The target is GTP cyclohydrolase from Lactobacillaceae: MFDQDEERFATLGLAAKLPSAVIDGIWDIIDQNLKGVVRLPRVLQFALIARNGQVTVAFDAQHDAIMEFDLPVNYQREFPETVAVLDDGQYQTMMLMDELSV

The starting binder is an antibody Fv: VH: EVQLVQSGAEVKKPGASVKVSCKASGYTFSYSFLHWVRQAPGQGLEWIGGIRRYGGYTKYRQKFQGRVTMTADTSTSTVYMELSSLRSEDTAVYYCARLVVRSYTPNPGTPSQVWGQGTLVTVSS VL: DVQVTQSPSSLSASVGDRVTITCRSSQSIDDPDYPARFSWYLHKPGKAPQLLIYETSNRLSGVPDRFSGSGSGTDFTLTISSLQPEDFATYYCMQKYKGHYTFGQGTKVEIK

Predicted structure:
């Protein structure tokens, strides 16, 4: 799952609330830090945390391990608290949690 | 509306290289692949490969490994396909295309495939 | 990369005929949770390929009801239930497998 060869998307709803630097950062975390390191379910959830005025991305790996990644992007109150990424076997889509009705 | 606009026709000699451009307008394709497909005269369609604009991740049909290079310029929303060591059998119309086929995504403004107008590359001595 | 064998290579039919085109893949792509990644295209000279059917049986918006797709495992079929004059074209199937795309060789449909 989350093979780099597959098509990727960010929803319009997410892109309206999140700058590309954060969206790009989450894709990089999946590819560079999570894939091959931890088991990835079909739905990934990332929390966006304010830390020192900047965005920290938190991922709850199985076995009660929390992984955190600092992004060099200023935090904004309007950012969603959680971002979902779904691999449906054909597409990988980053979206708002309320868009995950599939 | 989304459009893919390709560079103009090229005439090349065997052994040369060609670089075809494809500019996206009306929409960013940052996270999806932009694909290249060709059709030689009297032949069927052949997928060459694709590039994800963000990060420059590429994938190529094995037949083209070592002869094709795809690159992206994020500042201009343009991707390039360069094919080297050209032969007469590389004479074809080259299309760039967004091959997403499902309209199911939570982002319904992206569901249809988009094809460029095609670029004729002629390889002759 | 997978191989996709398309048949027939050409056919002649009259307006109103039922036309059937088949593709066979070298790799089974059945997934119990998801439709097979198999598509059908119409291609006319001087134009870009036009998608008709995606995910085996889903008609793209604006494609007439006379076009239908079916199949599973390695065998996939495009059916035109009542051939119309505008359906004279070359048809291609395409399989997506592990992020790579493979077209069938094409079927030229000629109107008698």
């Amino acid at each position: 799952m989350f093979d780099q060869d597959e098509e990727r998307f960010a929803t319009l709803g997410l892109a309206a609330k999140l700058p590309s630097a954060v969206i790009d950062g989450i894709w990089d975390i999946i590819d560079q830090n999570l894939k091959g390191v931890v088991r990835l379910p079909r739905v990934l959830q990332f929390a966006l945390i304010a830390r020192n005025g900047q965005v920290t991305v938190a991922f709850d790996a199985q076995h009660d391990a929390i992984m955190e990644f600092d992004l060099p992007v200023n935090y904004q109150r309007e950012f969603p608290e959680t971002v979902a990424v779904l691999d449906d076997g054909q597409y990988q889509t980053m979206m708002l949690m309320d868009e995950l009705s599939v | 509306e989304v459009q893919l606009v390709q560079s103009g026709a090229e005439v090349k000699k065997p052994g040369a290289s060609v670089k075809v451009s494809c500019k996206a307008s009306g929409y960013t394709f940052s996270y999806s692949f932009l694909h290249w497909v060709r059709q030689a005269p009297g032949q069927g369609l052949e997928w060459i490969g694709g590039i994800r604009r963000y990060g420059g991740y590429t994938k190529y049909r094995q037949k083209f490994q070592g002869r094709v290079t795809m690159t992206a310029d994020t500042s201009t929303s343009t991707v390039y396909m360069e094919l080297s060591s050209l032969r007469s059998e590389d004479t074809a119309v080259y299309y760039c295309a967004r091959l997403v086929v499902r309209s199911y995504t939570p982002n319904p403004g992206t569901p249809s495939q988009v094809w460029g107008q095609g670029t004729l590359v002629t390889v002759s001595s | 990369d997978v191989q996709v064998t398309q048949s027939p290579s050409s056919l002649s039919a009259s307006v109103g005929d039922r036309v059937t085109i088949t593709c066979r893949s070298s790799q089974s792509i059945d997934d119990p949770d998801y439709p097979a990644r198999f598509s059908w295209y119409l291609h006319k000279p001087g134009k870009a390929p036009q998608l008709l059917i995606y995910e085996t049986s889903n008609r793209l918006s604006g494609v007439p009801d006379r076009f239908s797709g079916s199949g599973s495992g390695t065998d996939f079929t495009l059916t035109i239930s009542s051939l119309q004059p505008e359906d004279f074209a070359t048809y291609y199937c395409m399989q997506k497998y592990k992020g790579h795309y493979t077209f069938g060789q094409g079927t030229k449909v000629e109107i008698k």

The site spans an acidic loop (Gln4 to Glu7), the following strand and loop (Arg8 to Leu12), a helix bearing Ile23, Asp24 and Trp27, and a patch around Tyr91. Binder residues carry H: for the heavy chain or L: for the light, and are numbered sequentially along each chain; target residues have no prefix. All structures and outcomes here are computed rather than measured, so real binding may differ. Each mutant is made from and compared with the reference, the best design so far, which is initially the starting binder.

## Mutant 1

What happens on changing H:tyrosine 54 to threonine, H:arginine 102 to leucine and L:tyrosine 34 to phenylalanine?

The mutant is predicted to bind much more weakly. In the reference, H:Tyr54 rests against Asp24, L:Tyr34 against Gly89, and H:Arg102 against Tyr91 while forming a salt bridge with Asp88. Leucine cannot pair with an acid, which may matter, but the mutant has no reliable placement to examine.

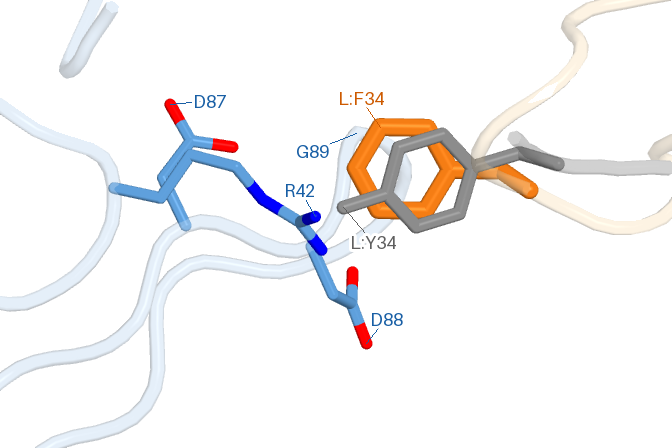
L:tyrosine 34 to phenylalanine, with the old side chain gray, the new one orange, and target residues Arg42, Asp87, Asp88 and Gly89 blue. Dashes in these pictures mark polar contacts in a single prediction; a bond that most other predictions lack is treated as absent in the text.

## Mutant 2

What about H:phenylalanine 33 to tryptophan with H:arginine 102 to glycine?

Predicted binding is far weaker. H:Trp33 adds a hydrogen bond to the Asp5 backbone but no longer lies against Glu6. Lacking a side chain, H:Gly102 gives up the Asp88 salt bridge and only grazes Tyr91. Either replacement could be responsible.

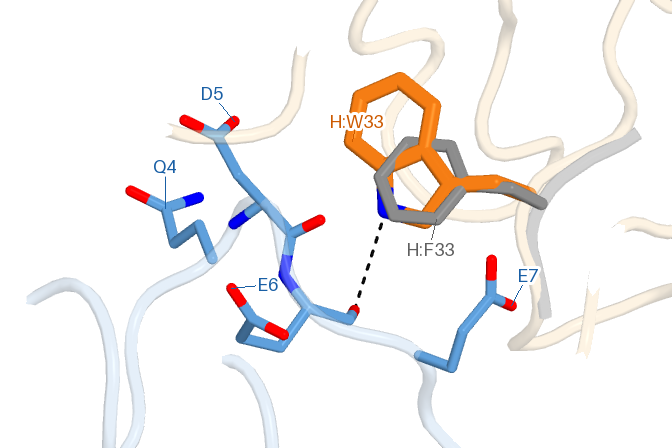
H:phenylalanine 33 to tryptophan, beside target residues Gln4 to Glu7.

## Mutant 3

How does the binder respond to H:phenylalanine 33 to tyrosine, H:arginine 52 to histidine and L:glutamate 55 to asparagine?

It is expected to bind much more weakly. The original H:Phe33 lines the acidic loop, H:Arg52 hydrogen-bonds to the backbone of Gln4 and Glu6, and L:Glu55 touches Gln90. Histidine may lack the reach for those bonds, though the new contacts are too uncertain to tell.

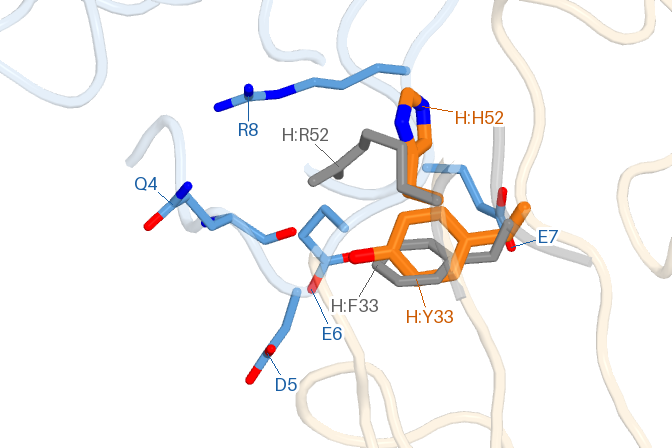
H:phenylalanine 33 to tyrosine and H:arginine 52 to histidine, overlaid on the reference pose near target residues Gln4 to Arg8.

## Mutant 4

What follows from H:tyrosine 57 to alanine and H:arginine 102 to asparagine?

Much weaker binding is predicted, with no dependable pose. Alanine removes the side chain that covers Gln4 and hydrogen-bonds to Asp5, while asparagine offers Asp88 no positive charge. The binder plausibly loses its hold on separate parts of the site at once.

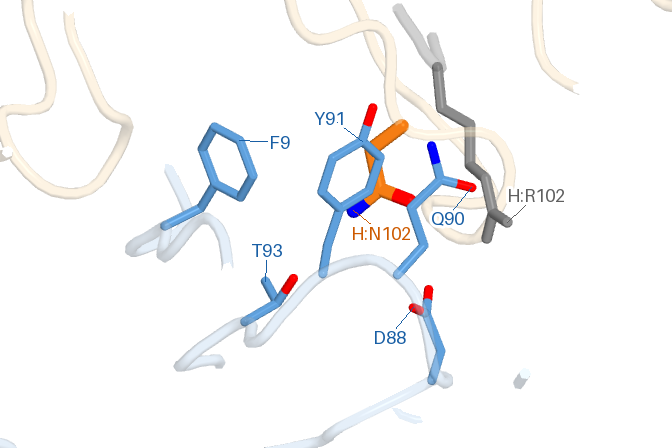
H:arginine 102 to asparagine, overlaid on the reference pose near the target's Phe9, Asp88 and Tyr91.

## Mutant 5

What is the effect of H:phenylalanine 33 to tryptophan, H:asparagine 107 to serine and L:glycine 99 to proline?

This mutant is predicted to bind more weakly. The shorter H:Ser107 loses the contact with Thr11 and the hydrogen bond to the Leu12 backbone. H:Trp33 and L:Pro99 both meet Asp5, but the bonds from H:His35 to Glu7 and H:Arg52 to Glu6 disappear, suggesting a disturbed fit around the acidic loop.

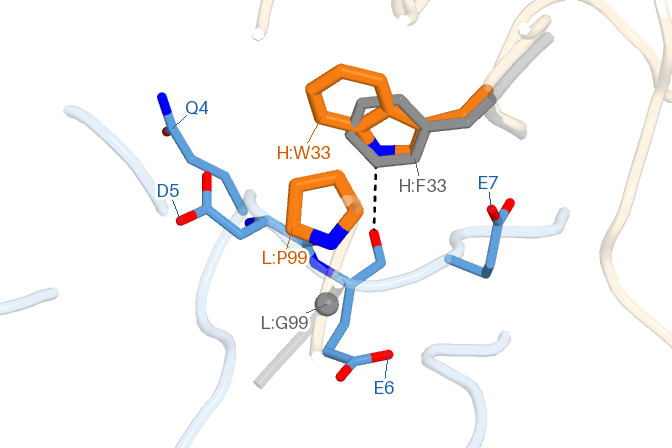
H:phenylalanine 33 to tryptophan and L:glycine 99 to proline, with target residues Gln4 to Glu7.

## Mutant 6

What comes of H:phenylalanine 29 to aspartate and H:glycine 109 to leucine?

The mutant is predicted to bind more tightly and becomes the reference. Where glycine has no lasting contact, H:Leu109 nestles against Leu12 and Ala15 and makes a main-chain hydrogen bond with Ala10. Covering this nonpolar patch is a likely benefit, although H:Asp29, which makes no steady contact, could act indirectly.

Elsewhere, H:Ser30 takes over from H:Tyr31 in bonding to Asp24, H:Lys59 gains a salt bridge with Glu7, and H:Ser32 releases Arg8 and Phe9.

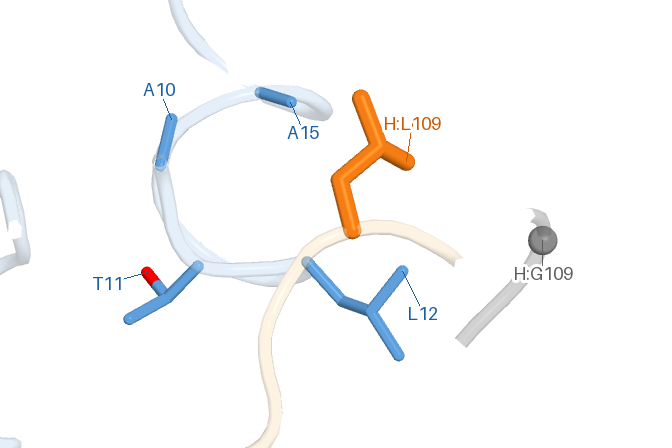
H:glycine 109 to leucine, with the old binder overlaid on the new pose near the target's Ala10, Thr11, Leu12 and Ala15.

## Mutant 7

How do H:arginine 52 to tryptophan and H:valine 100 to tyrosine fare?

Modelled binding weakens greatly, and the binder cannot be placed with confidence. In the reference, H:Arg52 bonds to the acidic loop's backbone and H:Val100 sits against Glu7 and Phe9. Bulky rings may not fit these spaces, and tryptophan has fewer hydrogen-bond donors than arginine.

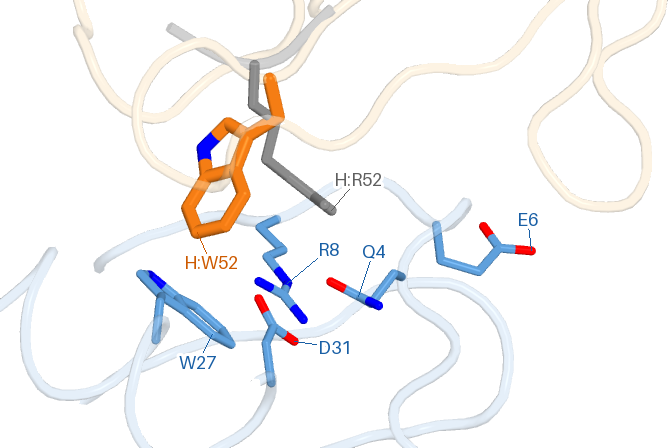
H:arginine 52 to tryptophan, overlaid on the reference pose near the target's Gln4, Glu6, Arg8 and Trp27.

## Mutant 8

What about H:tyrosine 31 to leucine, H:tyrosine 54 to tryptophan and L:aspartate 31 to leucine?

The prediction is much weaker binding. H:Tyr31 normally spans the strand at Arg8 to Ala10 and the helix at Ile23 and Trp27. H:Tyr54 meets Asp24 and Asp28, while L:Asp31 only brushes Gln90. The tyrosines seem the likelier losses, but no trustworthy pose confirms this.

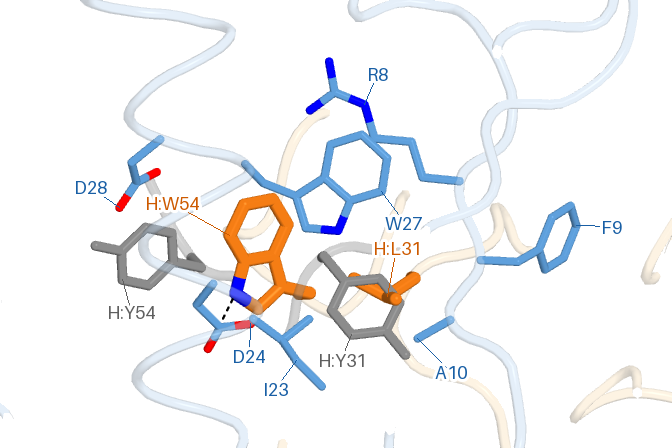
H:tyrosine 31 to leucine and H:tyrosine 54 to tryptophan, with target residues including Phe9, Ile23, Asp24 and Trp27.

## Mutant 9

What happens with H:phenylalanine 33 to proline and H:tyrosine 104 to proline?

This pair is predicted to bind far more weakly. H:Pro33 meets Glu7 and Phe9 instead of Asp5, and H:Pro104 trades tyrosine's hydrogen bond to Asp88 for a backbone bond to Thr93. The binder shifts, and H:Tyr31 leaves Arg8 and Trp27. Proline's restricted backbone may be reshaping the binding loops.

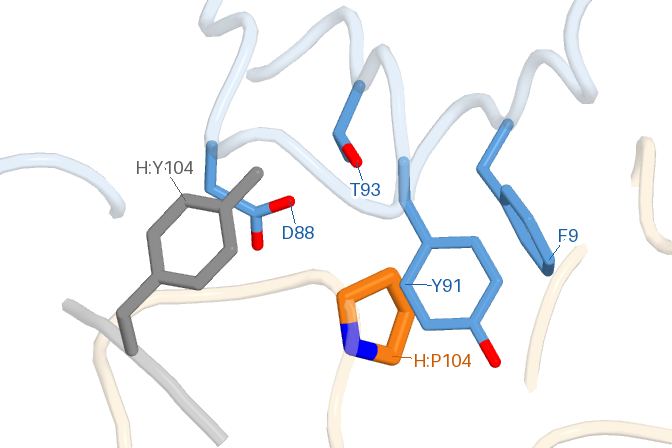
H:tyrosine 104 to proline, with the old binder overlaid on the new pose near the target's Phe9, Asp88, Tyr91 and Thr93.

## Mutant 10

What do L:aspartate 31 to serine and L:lysine 98 to glutamate do?

They weaken predicted binding. L:Ser31 loses a faint contact with Gln90, and L:Glu98, like the lysine, just skims Asp5 and Glu6. Putting a negative charge near those acids may cause repulsion even without close contact. H:Tyr104 and L:Arg37 also come away from Tyr91.

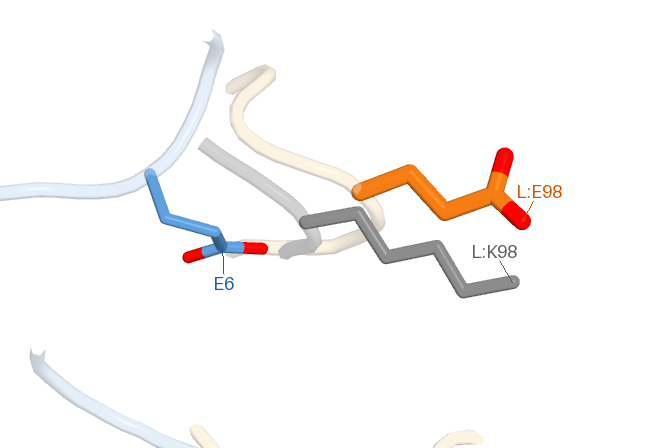
L:lysine 98 to glutamate, beside the target's Glu6.

## Mutant 11

How does the binder respond to H:tyrosine 104 to leucine and H:proline 108 to leucine?

Tighter binding is predicted, and both replacements join the reference. H:Leu108 lies against Thr11, whereas the proline touches Phe9. H:Leu104 gives up the contacts with Asp88 and Tyr91, while L:Glu55 gains a hydrogen bond to Tyr91. The new packing or this rearrangement could explain the gain; the two replacements are not tested separately.

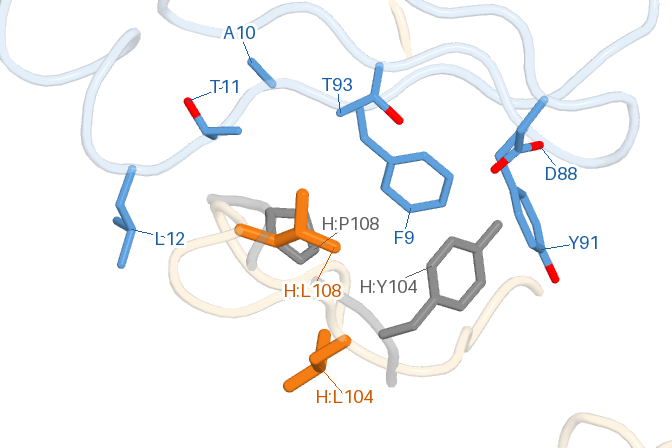
H:proline 108 to leucine and H:tyrosine 104 to leucine, with target residues including Phe9, Thr11, Asp88 and Tyr91.

## Mutant 12

What follows from H:tyrosine 31 to phenylalanine, H:histidine 35 to phenylalanine and L:glycine 99 to histidine?

The mutant is expected to bind much more weakly. H:Phe31 preserves the tyrosine's packing, but H:Phe35 cannot make histidine's hydrogen bond to Glu7. L:His99 touches Asp5 in place of glycine's backbone bond to Glu6, and L:Glu55 loses its bond to Tyr91. Depriving the acidic loop of polar partners probably contributes.

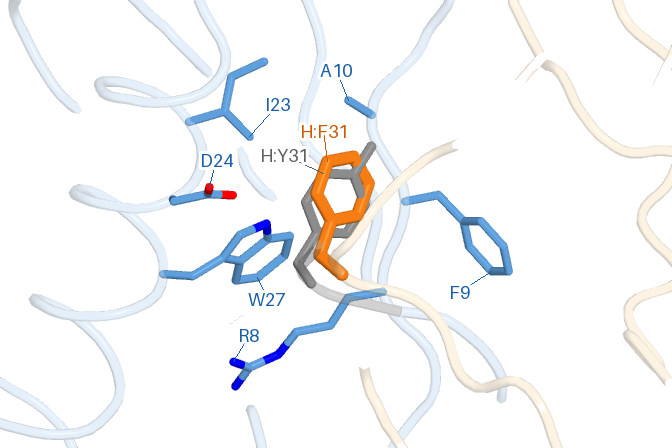
H:tyrosine 31 to phenylalanine, among target residues including Arg8, Phe9, Ile23 and Trp27.

## Mutant 13

What is the effect of H:leucine 34 to methionine, H:valine 101 to leucine and H:serine 112 to glycine?

This mutant is predicted to bind more tightly, so all three carry forward. H:Leu101 makes a backbone hydrogen bond to Tyr91, which the valine scarcely reaches. The other two positions have no steady target contact before or after, and H:Phe33 and H:Val100 lose contact with Glu7. The contacts explain little here; a subtle change in loop shape is possible.

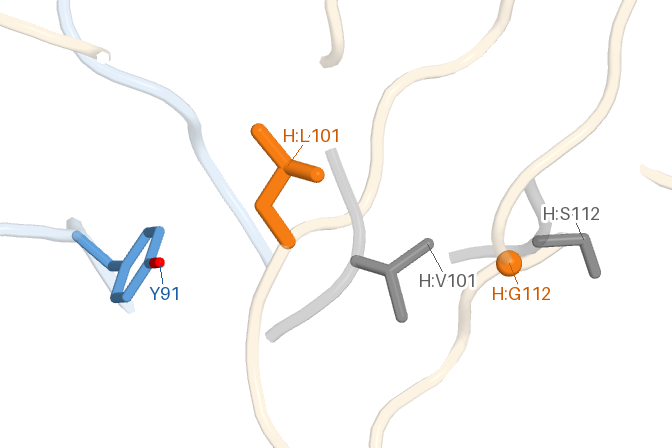
H:valine 101 to leucine and H:serine 112 to glycine, with the target's Tyr91.

## Mutant 14

What comes of H:phenylalanine 33 to tyrosine, H:leucine 109 to asparagine and L:tyrosine 34 to arginine?

Computed binding is far weaker. H:Tyr33 adds hydrogen bonds to Gln4 and Glu7, and L:Arg34 turns glancing contacts into salt bridges with Asp3 and Glu6. However, the binder shifts, and H:Asn109 loses the main-chain bond to Ala10. Its polar amide is presumably also a poorer neighbour for Leu12.

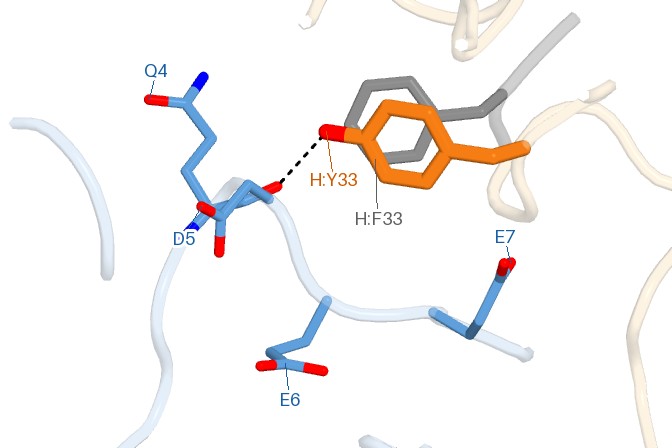
H:phenylalanine 33 to tyrosine, beside target residues Gln4 to Glu7.

## Mutant 15

How do H:histidine 35 to asparagine and H:leucine 108 to serine fare?

Predicted binding weakens sharply. H:Asn35 hardly reaches Glu7 and loses the hydrogen bond, while the H:Lys59 salt bridge to that acid also goes. Small, polar H:Ser108 abandons leucine's packing against Phe9 and Thr11. Both losses plausibly count, despite new contacts from H:Tyr31 and H:Ser32.

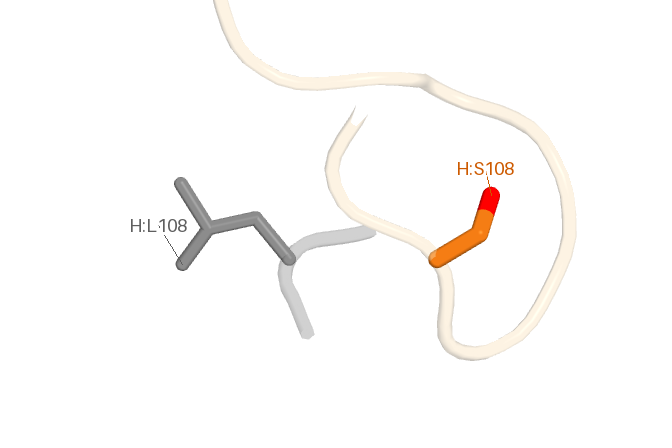
H:leucine 108 to serine, with the old binder overlaid on the new pose and no target residue near enough to draw.

## Mutant 16

What about L:glutamate 55 to valine with L:lysine 98 to proline?

The mutant is predicted to bind much more weakly. L:Val55 touches Gln90 but cannot supply glutamate's hydrogen bond to Tyr91. L:Pro98 still brushes Asp5, yet removes a positive charge near the acidic loop. L:Arg37 gains a salt bridge with Glu6 as H:Lys59 loses its own with Glu7, so the cost may extend beyond the replaced residues.

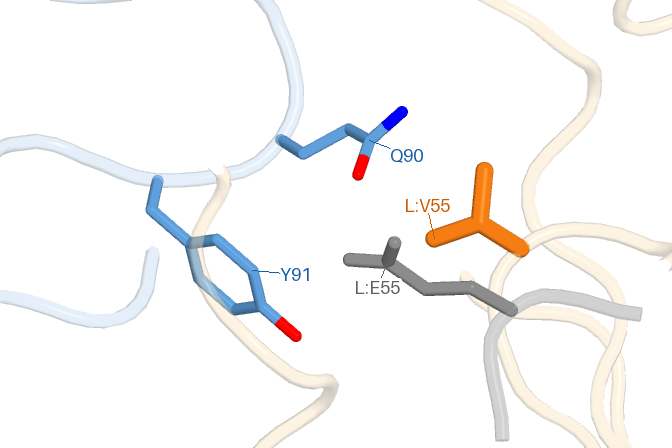
L:glutamate 55 to valine, beside the target's Gln90 and Tyr91.

## Mutant 17

What happens with H:serine 30 to glutamine, H:phenylalanine 33 to tyrosine and L:glycine 99 to arginine?

Weaker binding is expected. L:Arg99 forms salt bridges with Asp5 and Glu6, and H:Tyr33 bonds to the Asp5 backbone. Against that, H:Gln30 loses serine's bond to Asp24, the glycine's backbone bond to Glu6 vanishes, and H:His35 releases Glu7. The added charge pairs apparently fail to repay what is disrupted.

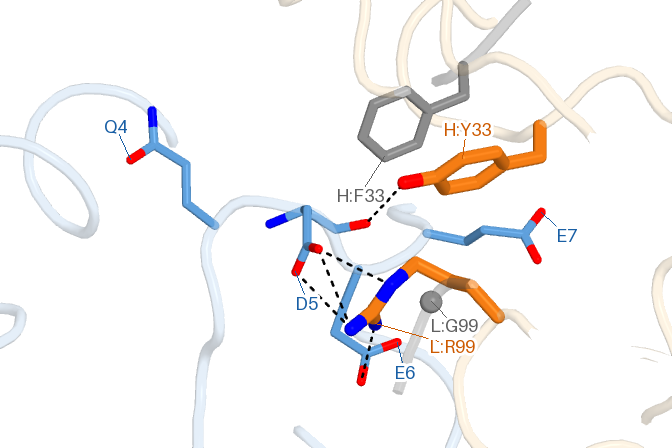
H:phenylalanine 33 to tyrosine and L:glycine 99 to arginine, with target residues Gln4 to Glu7.

## Mutant 18

What do H:tyrosine 31 to arginine and H:tyrosine 57 to histidine do?

The result is predicted to bind more weakly. H:Arg31 pairs with Asp24 and still touches Trp27, but leaves Arg8, Phe9 and Ile23, and H:Ser30 loses its Asp24 bond. H:His57 keeps a hydrogen bond to Asp5 without packing against it. The lost packing may outweigh the new salt bridge.

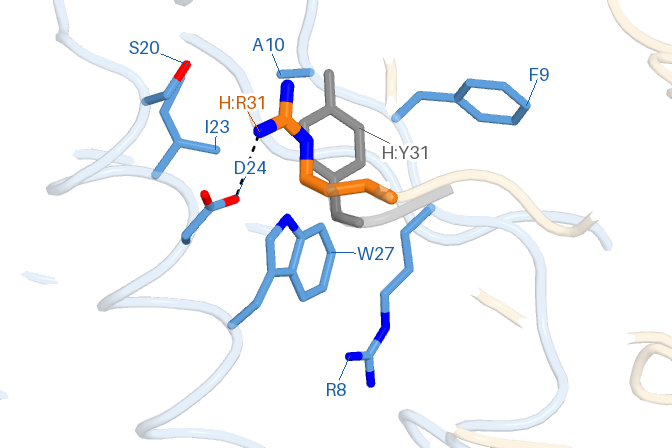
H:tyrosine 31 to arginine, among target residues including Phe9, Ile23, Asp24 and Trp27.

## The resulting design

The best design overall is mutant 13: VH: EVQLVQSGAEVKKPGASVKVSCKASGYTDSYSFMHWVRQAPGQGLEWIGGIRRYGGYTKYRQKFQGRVTMTADTSTSTVYMELSSLRSEDTAVYYCARLVLRSLTPNLLTPGQVWGQGTLVTVSS VL: DVQVTQSPSSLSASVGDRVTITCRSSQSIDDPDYPARFSWYLHKPGKAPQLLIYETSNRLSGVPDRFSGSGSGTDFTLTISSLQPEDFATYYCMQKYKGHYTFGQGTKVEIK

It is predicted to bind far more tightly than the starting binder, with a confidently modelled interface. It carries H:Asp29 and H:Leu109 from mutant 6, H:Leu104 and H:Leu108 from mutant 11, and its own H:Met34, H:Leu101 and H:Gly112.

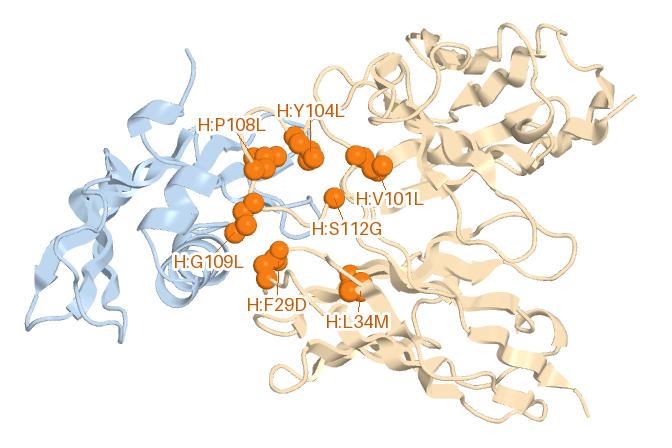
The whole final complex, with the target pale blue, the binder pale orange and side chains that differ from the start as orange spheres.

## What does this target want from a binder?

Every mutant combines replacements, so preferences at single positions are inferences. Along Phe9 to Leu12, the predictions favor nonpolar side chains together with backbone pairing. H:Val100, H:Leu108 and H:Leu109 supply the packing, while H:Asn107 and H:Leu109 bond to the target's main chain.

At the acidic loop, they favor well-placed hydrogen-bond donors and positive charges: H:His35 and H:Lys59 for Glu7, H:Tyr57 for Asp5, L:Lys96 for Glu6 and H:Arg52 for the backbone. H:Phe33 and L:Gly99 appear best kept, since every mutant replacing either is predicted to bind more weakly.

At the helix, they favor the aromatic H:Tyr31 against Ile23 and Trp27, with H:Tyr54 and the small hydroxyl-bearing H:Ser30 at Asp24. Around Tyr91, they favor the long H:Arg102, an acceptor at L:Glu55 and a backbone bond from H:Leu101.

The predictions argue against small or polar residues in place of H:Leu108 and H:Leu109, against stripping Glu7 of its partners, and against removing positive charge near the acidic loop. They also discourage adding salt bridges at the expense of existing packing and hydrogen bonds.